Annotated walk-through of a nanobody design against an Acidaminococcaceae thioesterase domain-containing protein

The most distinctive residue of this site is a glycine. It sits in a target loop beside a strand that carries an exposed phenylalanine, and having no side chain, it leaves its backbone open to a partner. The target is a thioesterase domain-containing protein from Acidaminococcaceae, and the binder is a nanobody, a single antibody domain that makes contact mainly through three loops, CDR1, CDR2 and CDR3. The structures and the verdicts on binding below all come from computation, not from the bench, so whether any of these designs truly binds is unknown.

Target sequence: MNKTECLQLLKKFEGSTFIEYCGLKLEDADCGWVRASMPVKEEITNPFGFIHGGAIATLIDTTGGIVCWTVGCKVCTLNLSTSFMDNVKVGHTVFAEANVTCKTNHVIFTEVKVFSDTGDILARGNATMYIVGAYDKIPPRW

Starting nanobody sequence: DVQLQESGGGLVQAGGSLRLSCAASGSISSFFIAGWWRQAPGKEREFVARINDDGDILLADSVKGRFTISIDSAENTLALQMNRLKPEDTAVYYCFAISGDRYWGQGTQVTVSS

Residues are numbered sequentially along each chain, not by an antibody scheme. The glycine is the target's Gly119, and the phenylalanine is its Phe115. In the starting model, the binder's Phe96, Ile98 and Arg102, all in CDR3, met Gly119, with Arg102 hydrogen bonding to its backbone and also packing on the target's Ile121. The binder's Asp101 formed salt bridges with the target's Lys113 and Arg124. From CDR1, Phe32 packed on the target's Arg35, Phe95 and Phe115, while Ile33 packed on Phe115. From CDR2, Arg50 hydrogen bonded to the backbone of the target's Asp117, and Asp53 paired with Arg35. Two framework residues, Trp37 and Phe47, packed on the target's Thr118; Trp37 also hydrogen bonded to its backbone and packed on Asp120.

Each step made one edit to the parent sequence, meaning the best design so far. An edit was carried forward only if its variant was predicted to be better.

Step 1 was the edit Phe96Leu, in CDR3. Of the two, the parent sequence and the Phe96Leu variant, the better predicted binder of the target was the parent sequence, by a large margin. Phe96 had packed on the target's Gly119; with leucine, the model found no reliable placement for the binder. Leucine is also greasy but lacks the flat aromatic ring, which may be what this contact needs.

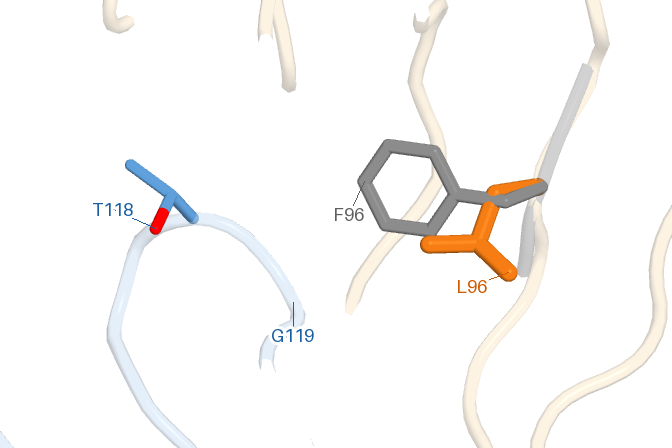
Close-up of Phe96Leu laid onto the earlier design's pose, with the old side chain in gray, the new one in orange and the target's Thr118 and Gly119 in blue. The close-ups each come from a single predicted structure, whose polar contacts are dashed; the text counts only contacts that most of the models share.

Step 2 was the edit Arg102His, in CDR3. Binding was evaluated computationally for Arg102His, which was predicted to hurt it badly. Arg102 had hydrogen bonded to the backbone of the target's Gly119 and packed on Ile121. The histidine variant gave no dependable complex. Histidine is shorter and usually uncharged at neutral pH, so it probably could not replace the long, charged arginine.

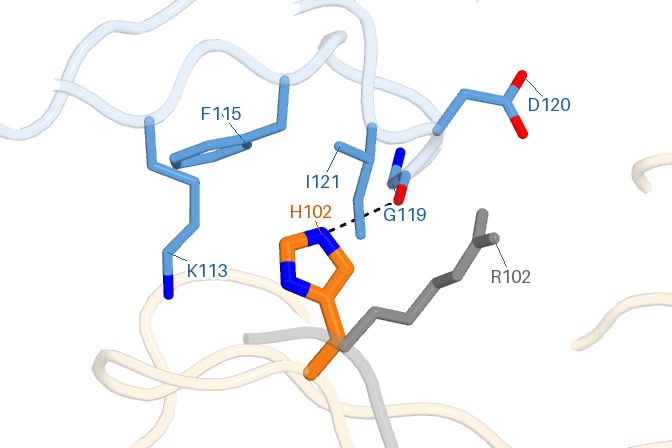
Close-up of Arg102His, with the target's Lys113, Phe115, Gly119, Asp120 and Ile121 drawn.

Step 3 was the edit Phe32Tyr, in CDR1. For the Phe32Tyr variant, predicted affinity for the target fell far below that of the parent sequence. Phe32 had packed on the target's Arg35, Phe95 and Phe115, and the variant's interface could not be modelled with confidence. Tyrosine keeps the ring but adds a polar hydroxyl, which this largely greasy contact may not tolerate.

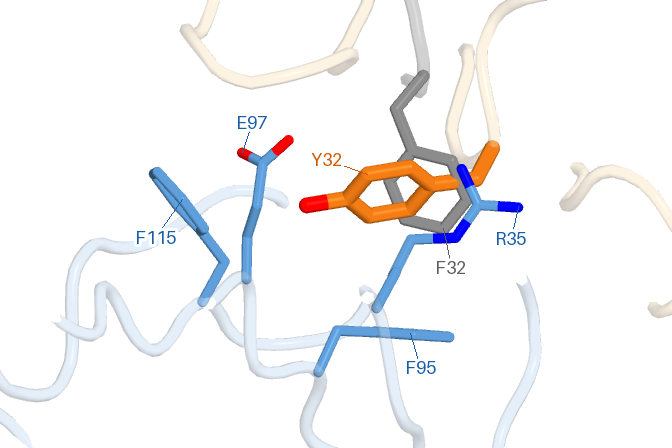
Close-up of Phe32Tyr, with the target's Arg35, Phe95, Glu97 and Phe115 drawn.

Step 4 was the edit Arg102Gln, at the CDR3 position already tried as histidine. The Arg102Gln change was predicted to hurt binding severely. The parent's arginine still held the backbone of the target's Gly119 and packed on Ile121, whereas no trustworthy arrangement emerged with glutamine. Glutamine can hydrogen bond, but it is shorter and uncharged, so polarity alone was probably not enough.

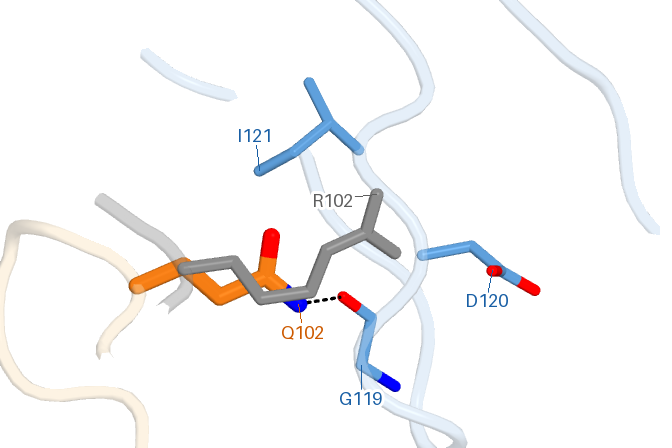
Close-up of Arg102Gln, with the target's Gly119, Asp120 and Ile121 drawn.

Step 5 was the edit Gly100Asn, in CDR3. Per the model, Gly100Asn probably impairs recognition of the target, and by a large amount. Gly100 had made only marginal contact with the target's Glu97 and Lys113, so little was there to lose. The variant had no well-defined bound state. An added side chain may simply be too large for this spot.

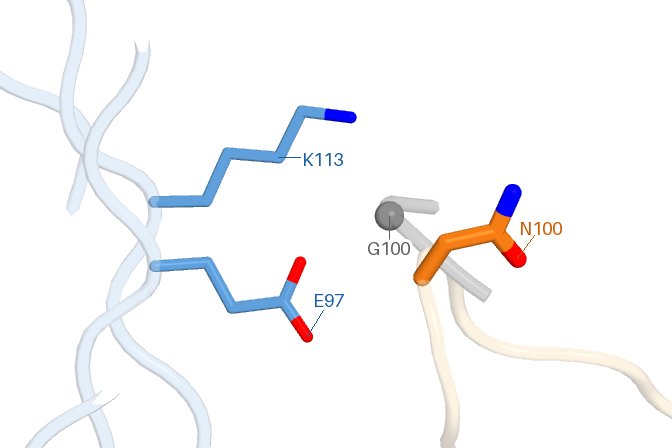
Close-up of Gly100Asn, with the target's Glu97 and Lys113 drawn.

Step 6 was the edit Phe32Glu, in CDR1. All told, the Phe32Glu variant was predicted to bind the target much more weakly. The parent's phenylalanine packed on Arg35, Phe95 and Phe115 of the target; the glutamate version could not be placed convincingly. A negative charge might have suited Arg35, but it is a poor match for two phenylalanines, a likely reason for the loss.

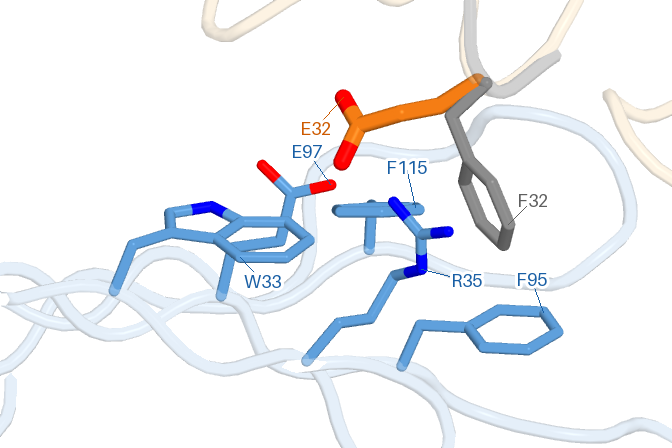
Close-up of Phe32Glu laid onto the earlier design's pose, with the target's Trp33, Arg35, Phe95, Glu97 and Phe115 drawn.

Step 7 was the edit Phe32Arg, at the same CDR1 position. Of the two, the parent sequence and the Phe32Arg variant, the better predicted binder was the parent sequence, again by a wide margin. The packing on the target's Arg35, Phe95 and Phe115 was replaced by no interface the model could support. Arginine brings a positive charge towards the target's own Arg35, which probably adds to the cost of losing a greasy ring.

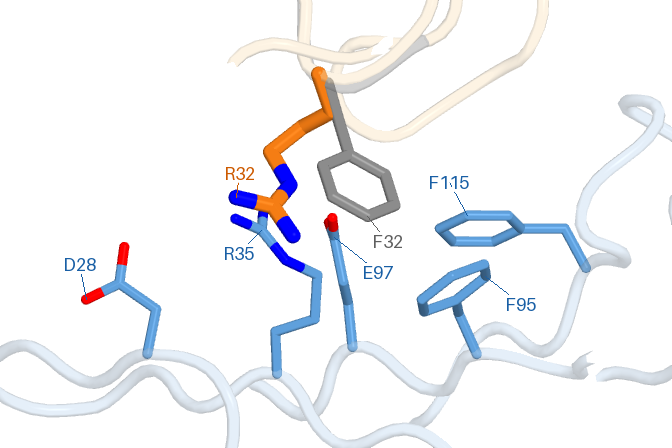
Close-up of Phe32Arg laid onto the earlier design's pose, with the target's Asp28, Arg35, Phe95, Glu97 and Phe115 drawn.

Step 8 was the edit Ile98His, in CDR3. Binding was evaluated computationally for Ile98His, which was predicted to hurt it greatly. Ile98 had packed on the target's Phe115 and Gly119, and the histidine variant yielded no credible docked structure. Histidine is more polar than isoleucine, so it is probably less at home against Phe115.

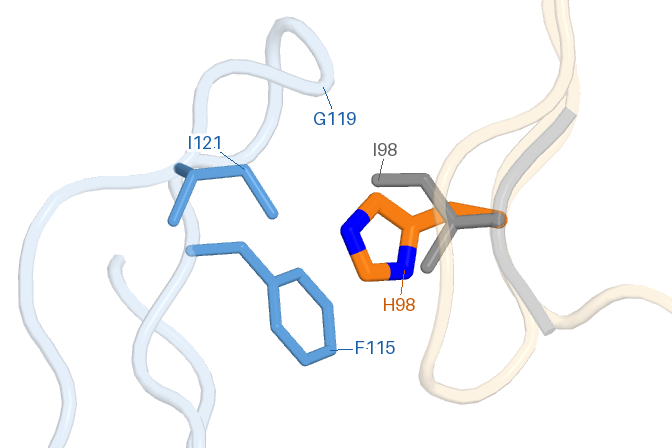
Close-up of Ile98His, with the target's Phe115, Gly119 and Ile121 drawn.

Step 9 was the edit Ile33Val, in CDR1. For the Ile33Val variant, predicted affinity for the target dropped sharply relative to the parent sequence. Ile33 had packed on the target's Phe115; the valine variant left the model without a firm answer on how the two proteins meet. Valine is just as greasy but one carbon smaller, so it may fill the contact less well, though the size of the drop is surprising for so small an edit.

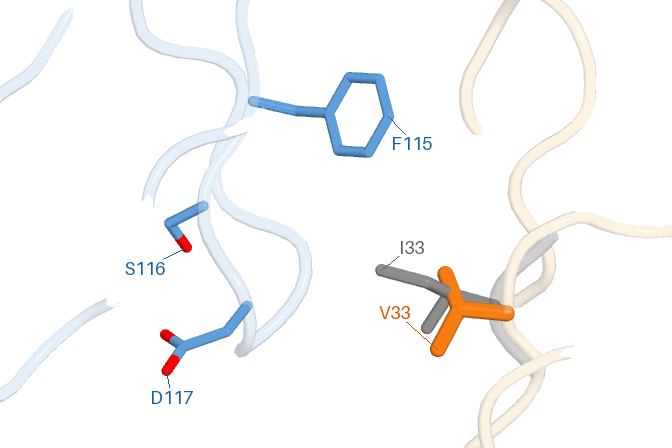
Close-up of Ile33Val laid onto the earlier design's pose, with the target's Phe115, Ser116 and Asp117 drawn.

Step 10 was the edit Gly100Ile, in CDR3. The Gly100Ile change was predicted to hurt binding heavily. Glycine had only grazed the target's Glu97 and Lys113, and with isoleucine no stable solution was found. Isoleucine is greasy where asparagine was polar, yet both failed in the model, which points to bulk as the likelier problem.

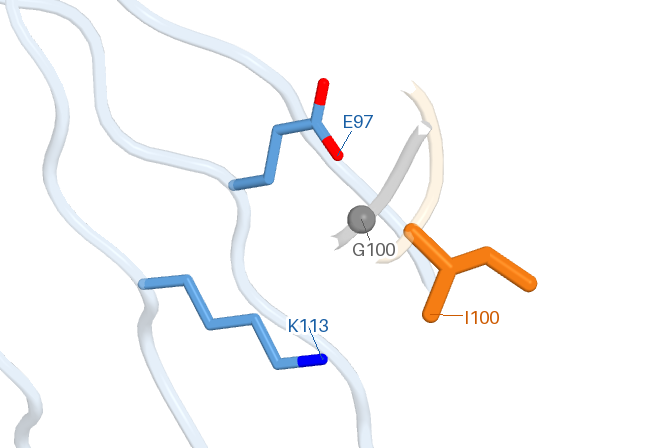
Close-up of Gly100Ile laid onto the earlier design's pose, with the target's Glu97 and Lys113 drawn.

Step 11 was the edit Arg102Leu, in CDR3. Per the model, Arg102Leu probably impairs recognition of the target, and strongly. Arginine had combined a hydrogen bond to the backbone of Gly119 with packing on Ile121. Leucine could in principle pack on Ile121, but its side chain cannot hydrogen bond, a likely reason that no convincing complex was predicted.

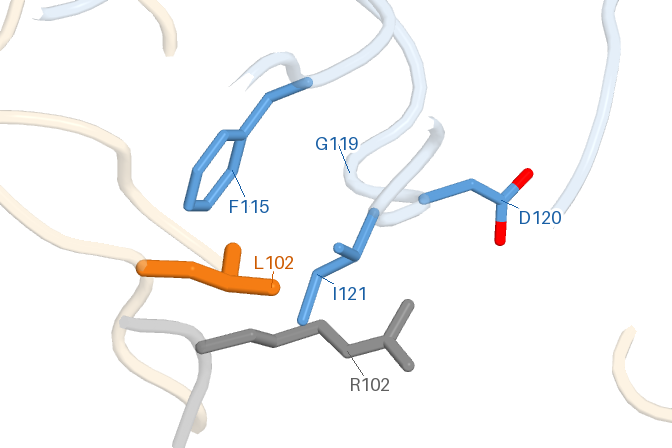
Close-up of Arg102Leu, with the target's Phe115, Gly119, Asp120 and Ile121 drawn.

Step 12 was the edit Asp54Gln, in CDR2. All told, the Asp54Gln variant was predicted to bind the target more strongly, so glutamine was carried forward into the parent sequence. Neither the old aspartate nor the new glutamine made a steady contact with the target. The edit removes a negative charge, but the contacts do not explain the gain.

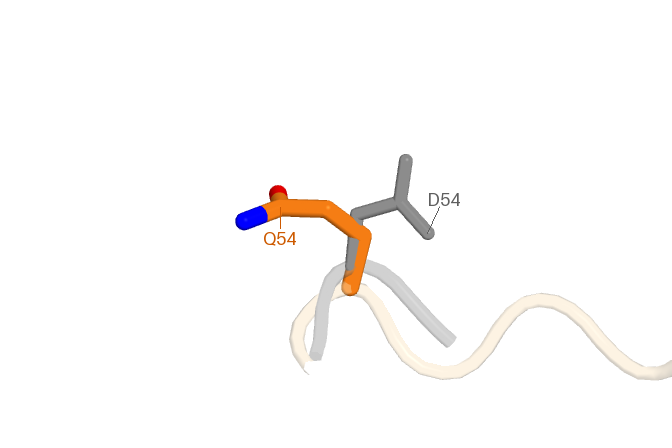
Close-up of Asp54Gln, where no target residue lies close enough to be drawn.

Step 13 was the edit Ile33Tyr, in CDR1. Of the two, the parent sequence and the Ile33Tyr variant, the better predicted binder was the parent sequence, by a large margin. In the new parent's model, Ile33 packed on the target's Asp117 as well as Phe115. With tyrosine, confidence in the complex was lost. Tyrosine is much bulkier than isoleucine and carries a hydroxyl, so it may not fit here.

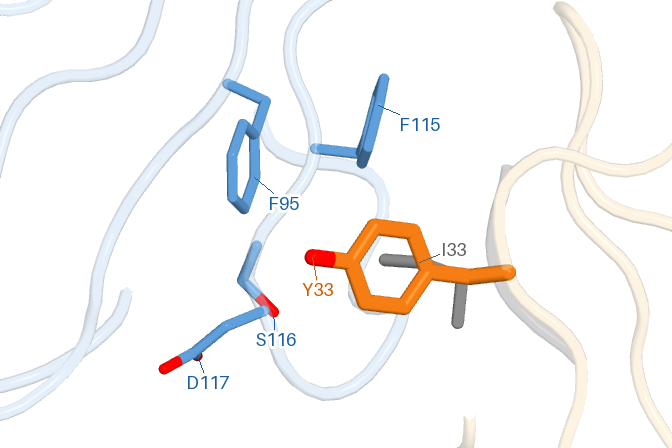
Close-up of Ile33Tyr laid onto the earlier design's pose, with the target's Phe95, Phe115, Ser116 and Asp117 drawn.

Step 14 was the edit Ile33Met, at the same position. Binding was evaluated computationally for Ile33Met, which was predicted to help it, so methionine joined glutamine at position 54 in the parent sequence. Met33 kept the packing on the target's Phe115 and Asp117, and the binder's Leu58, in CDR2, now packed on Asp117 too. Methionine is greasy, long and flexible, which may let it fill this contact without the bulk of a ring.

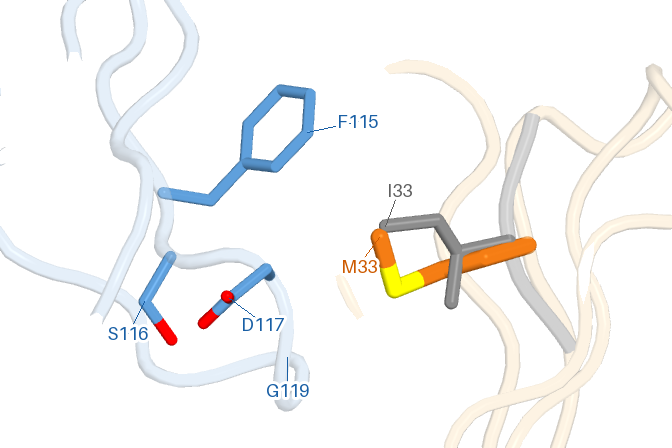
Close-up of Ile33Met, with the target's Phe115, Ser116, Asp117 and Gly119 drawn.

Step 15 was the edit Asp101Ile, in CDR3. For the Asp101Ile variant, predicted affinity for the target fell far below that of the parent sequence. Asp101 had formed salt bridges with the target's Lys113 and Arg124; Ile101 only brushed Lys113. An uncharged side chain cannot pair with two positive residues, which probably accounts for much of the loss.

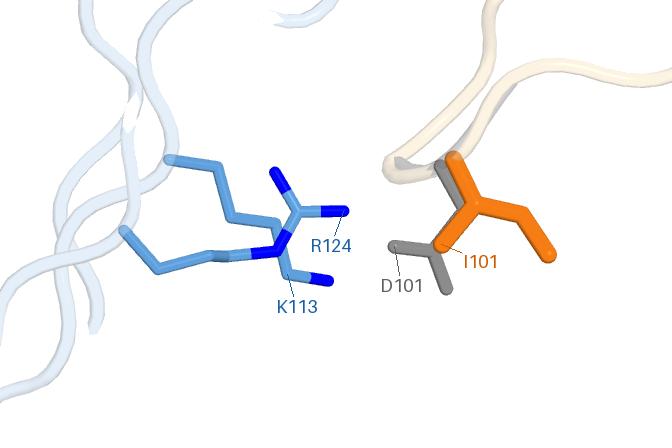
Close-up of Asp101Ile, with the target's Lys113 and Arg124 drawn.

Step 16 was the edit Phe32Leu, in CDR1. The Phe32Leu change was predicted to hurt binding, plainly but less drastically than the other edits at this position. Leu32 still packed on the target's Arg35 but lost Phe95 and Phe115. The backbone of the binder's Gly100 gained a hydrogen bond to Lys113, apparently too little to compensate. Leucine is greasy but smaller and not aromatic, so it probably covers less of the site.

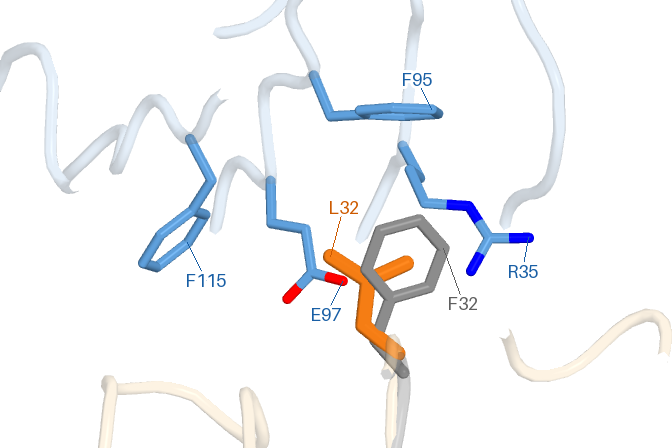
Close-up of Phe32Leu, with the target's Arg35, Phe95, Glu97 and Phe115 drawn.

Step 17 was the edit Phe96Leu, tried before on the starting design and now on the updated parent sequence. Per the model, Phe96Leu probably impairs recognition of the target, once more by a large amount. Leu96 made only faint contact with Thr118 and Gly119, where Phe96 had packed on Gly119. Elsewhere, the binder's Phe32 lost its packing on Phe115, and Asp101 lost its salt bridge with Arg124. The missing ring is a likely cause, and the damage reached beyond its own contact.

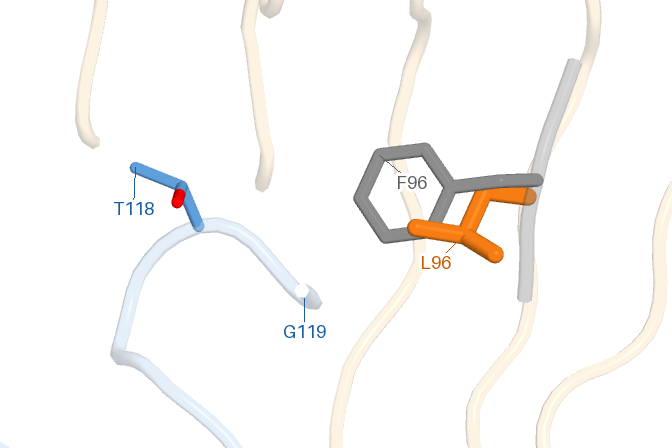
Close-up of Phe96Leu on the updated parent sequence, with the target's Thr118 and Gly119 drawn.

The best design overall was therefore the starting nanobody with Asp54Gln and Ile33Met. It was predicted to bind better than the start, though its modelled interface earned only moderate confidence.

Final nanobody sequence: DVQLQESGGGLVQAGGSLRLSCAASGSISSFFMAGWWRQAPGKEREFVARINDQGDILLADSVKGRFTISIDSAENTLALQMNRLKPEDTAVYYCFAISGDRYWGQGTQVTVSS

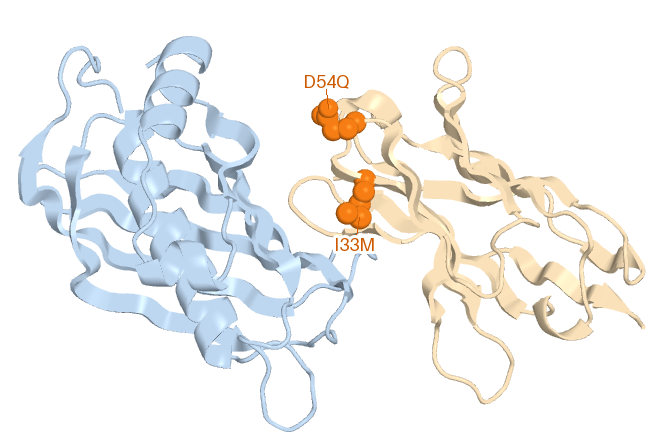
The whole final complex, with the target in pale blue, the binder in pale orange and the side chains that differ from the start as orange spheres.

What this target wants, as far as the predictions go, is a greasy, aromatic centre held in place by charged and polar contacts at its edges. At position 32 they favor phenylalanine, against the target's Arg35, Phe95 and Phe115: leucine was the mildest loss, while a hydroxyl or a charge cost far more. At position 33 they favor a flexible, greasy side chain such as methionine; valine and tyrosine, one smaller and one bulkier than isoleucine, both did badly. At position 96 they favor phenylalanine over leucine, in both backgrounds tested.

Around the rim, the predictions favor arginine at position 102, where histidine, glutamine and leucine each lacked part of what it offers to Gly119 and Ile121. They favor aspartate at position 101, facing Lys113 and Arg124, and glycine at position 100, where both side chains tried were costly. Isoleucine at position 98 is preferred to histidine, on the evidence of a single edit. Glutamine at position 54 is favored over aspartate for reasons the contacts do not show. Trp37, Phe47, Arg50, Asp53 and Leu58 also touch the target in the final model, but none was edited, so their importance is untested. The edits to avoid are those that put polarity or charge at position 32, bulk at position 100, or an uncharged side chain at position 101 or 102.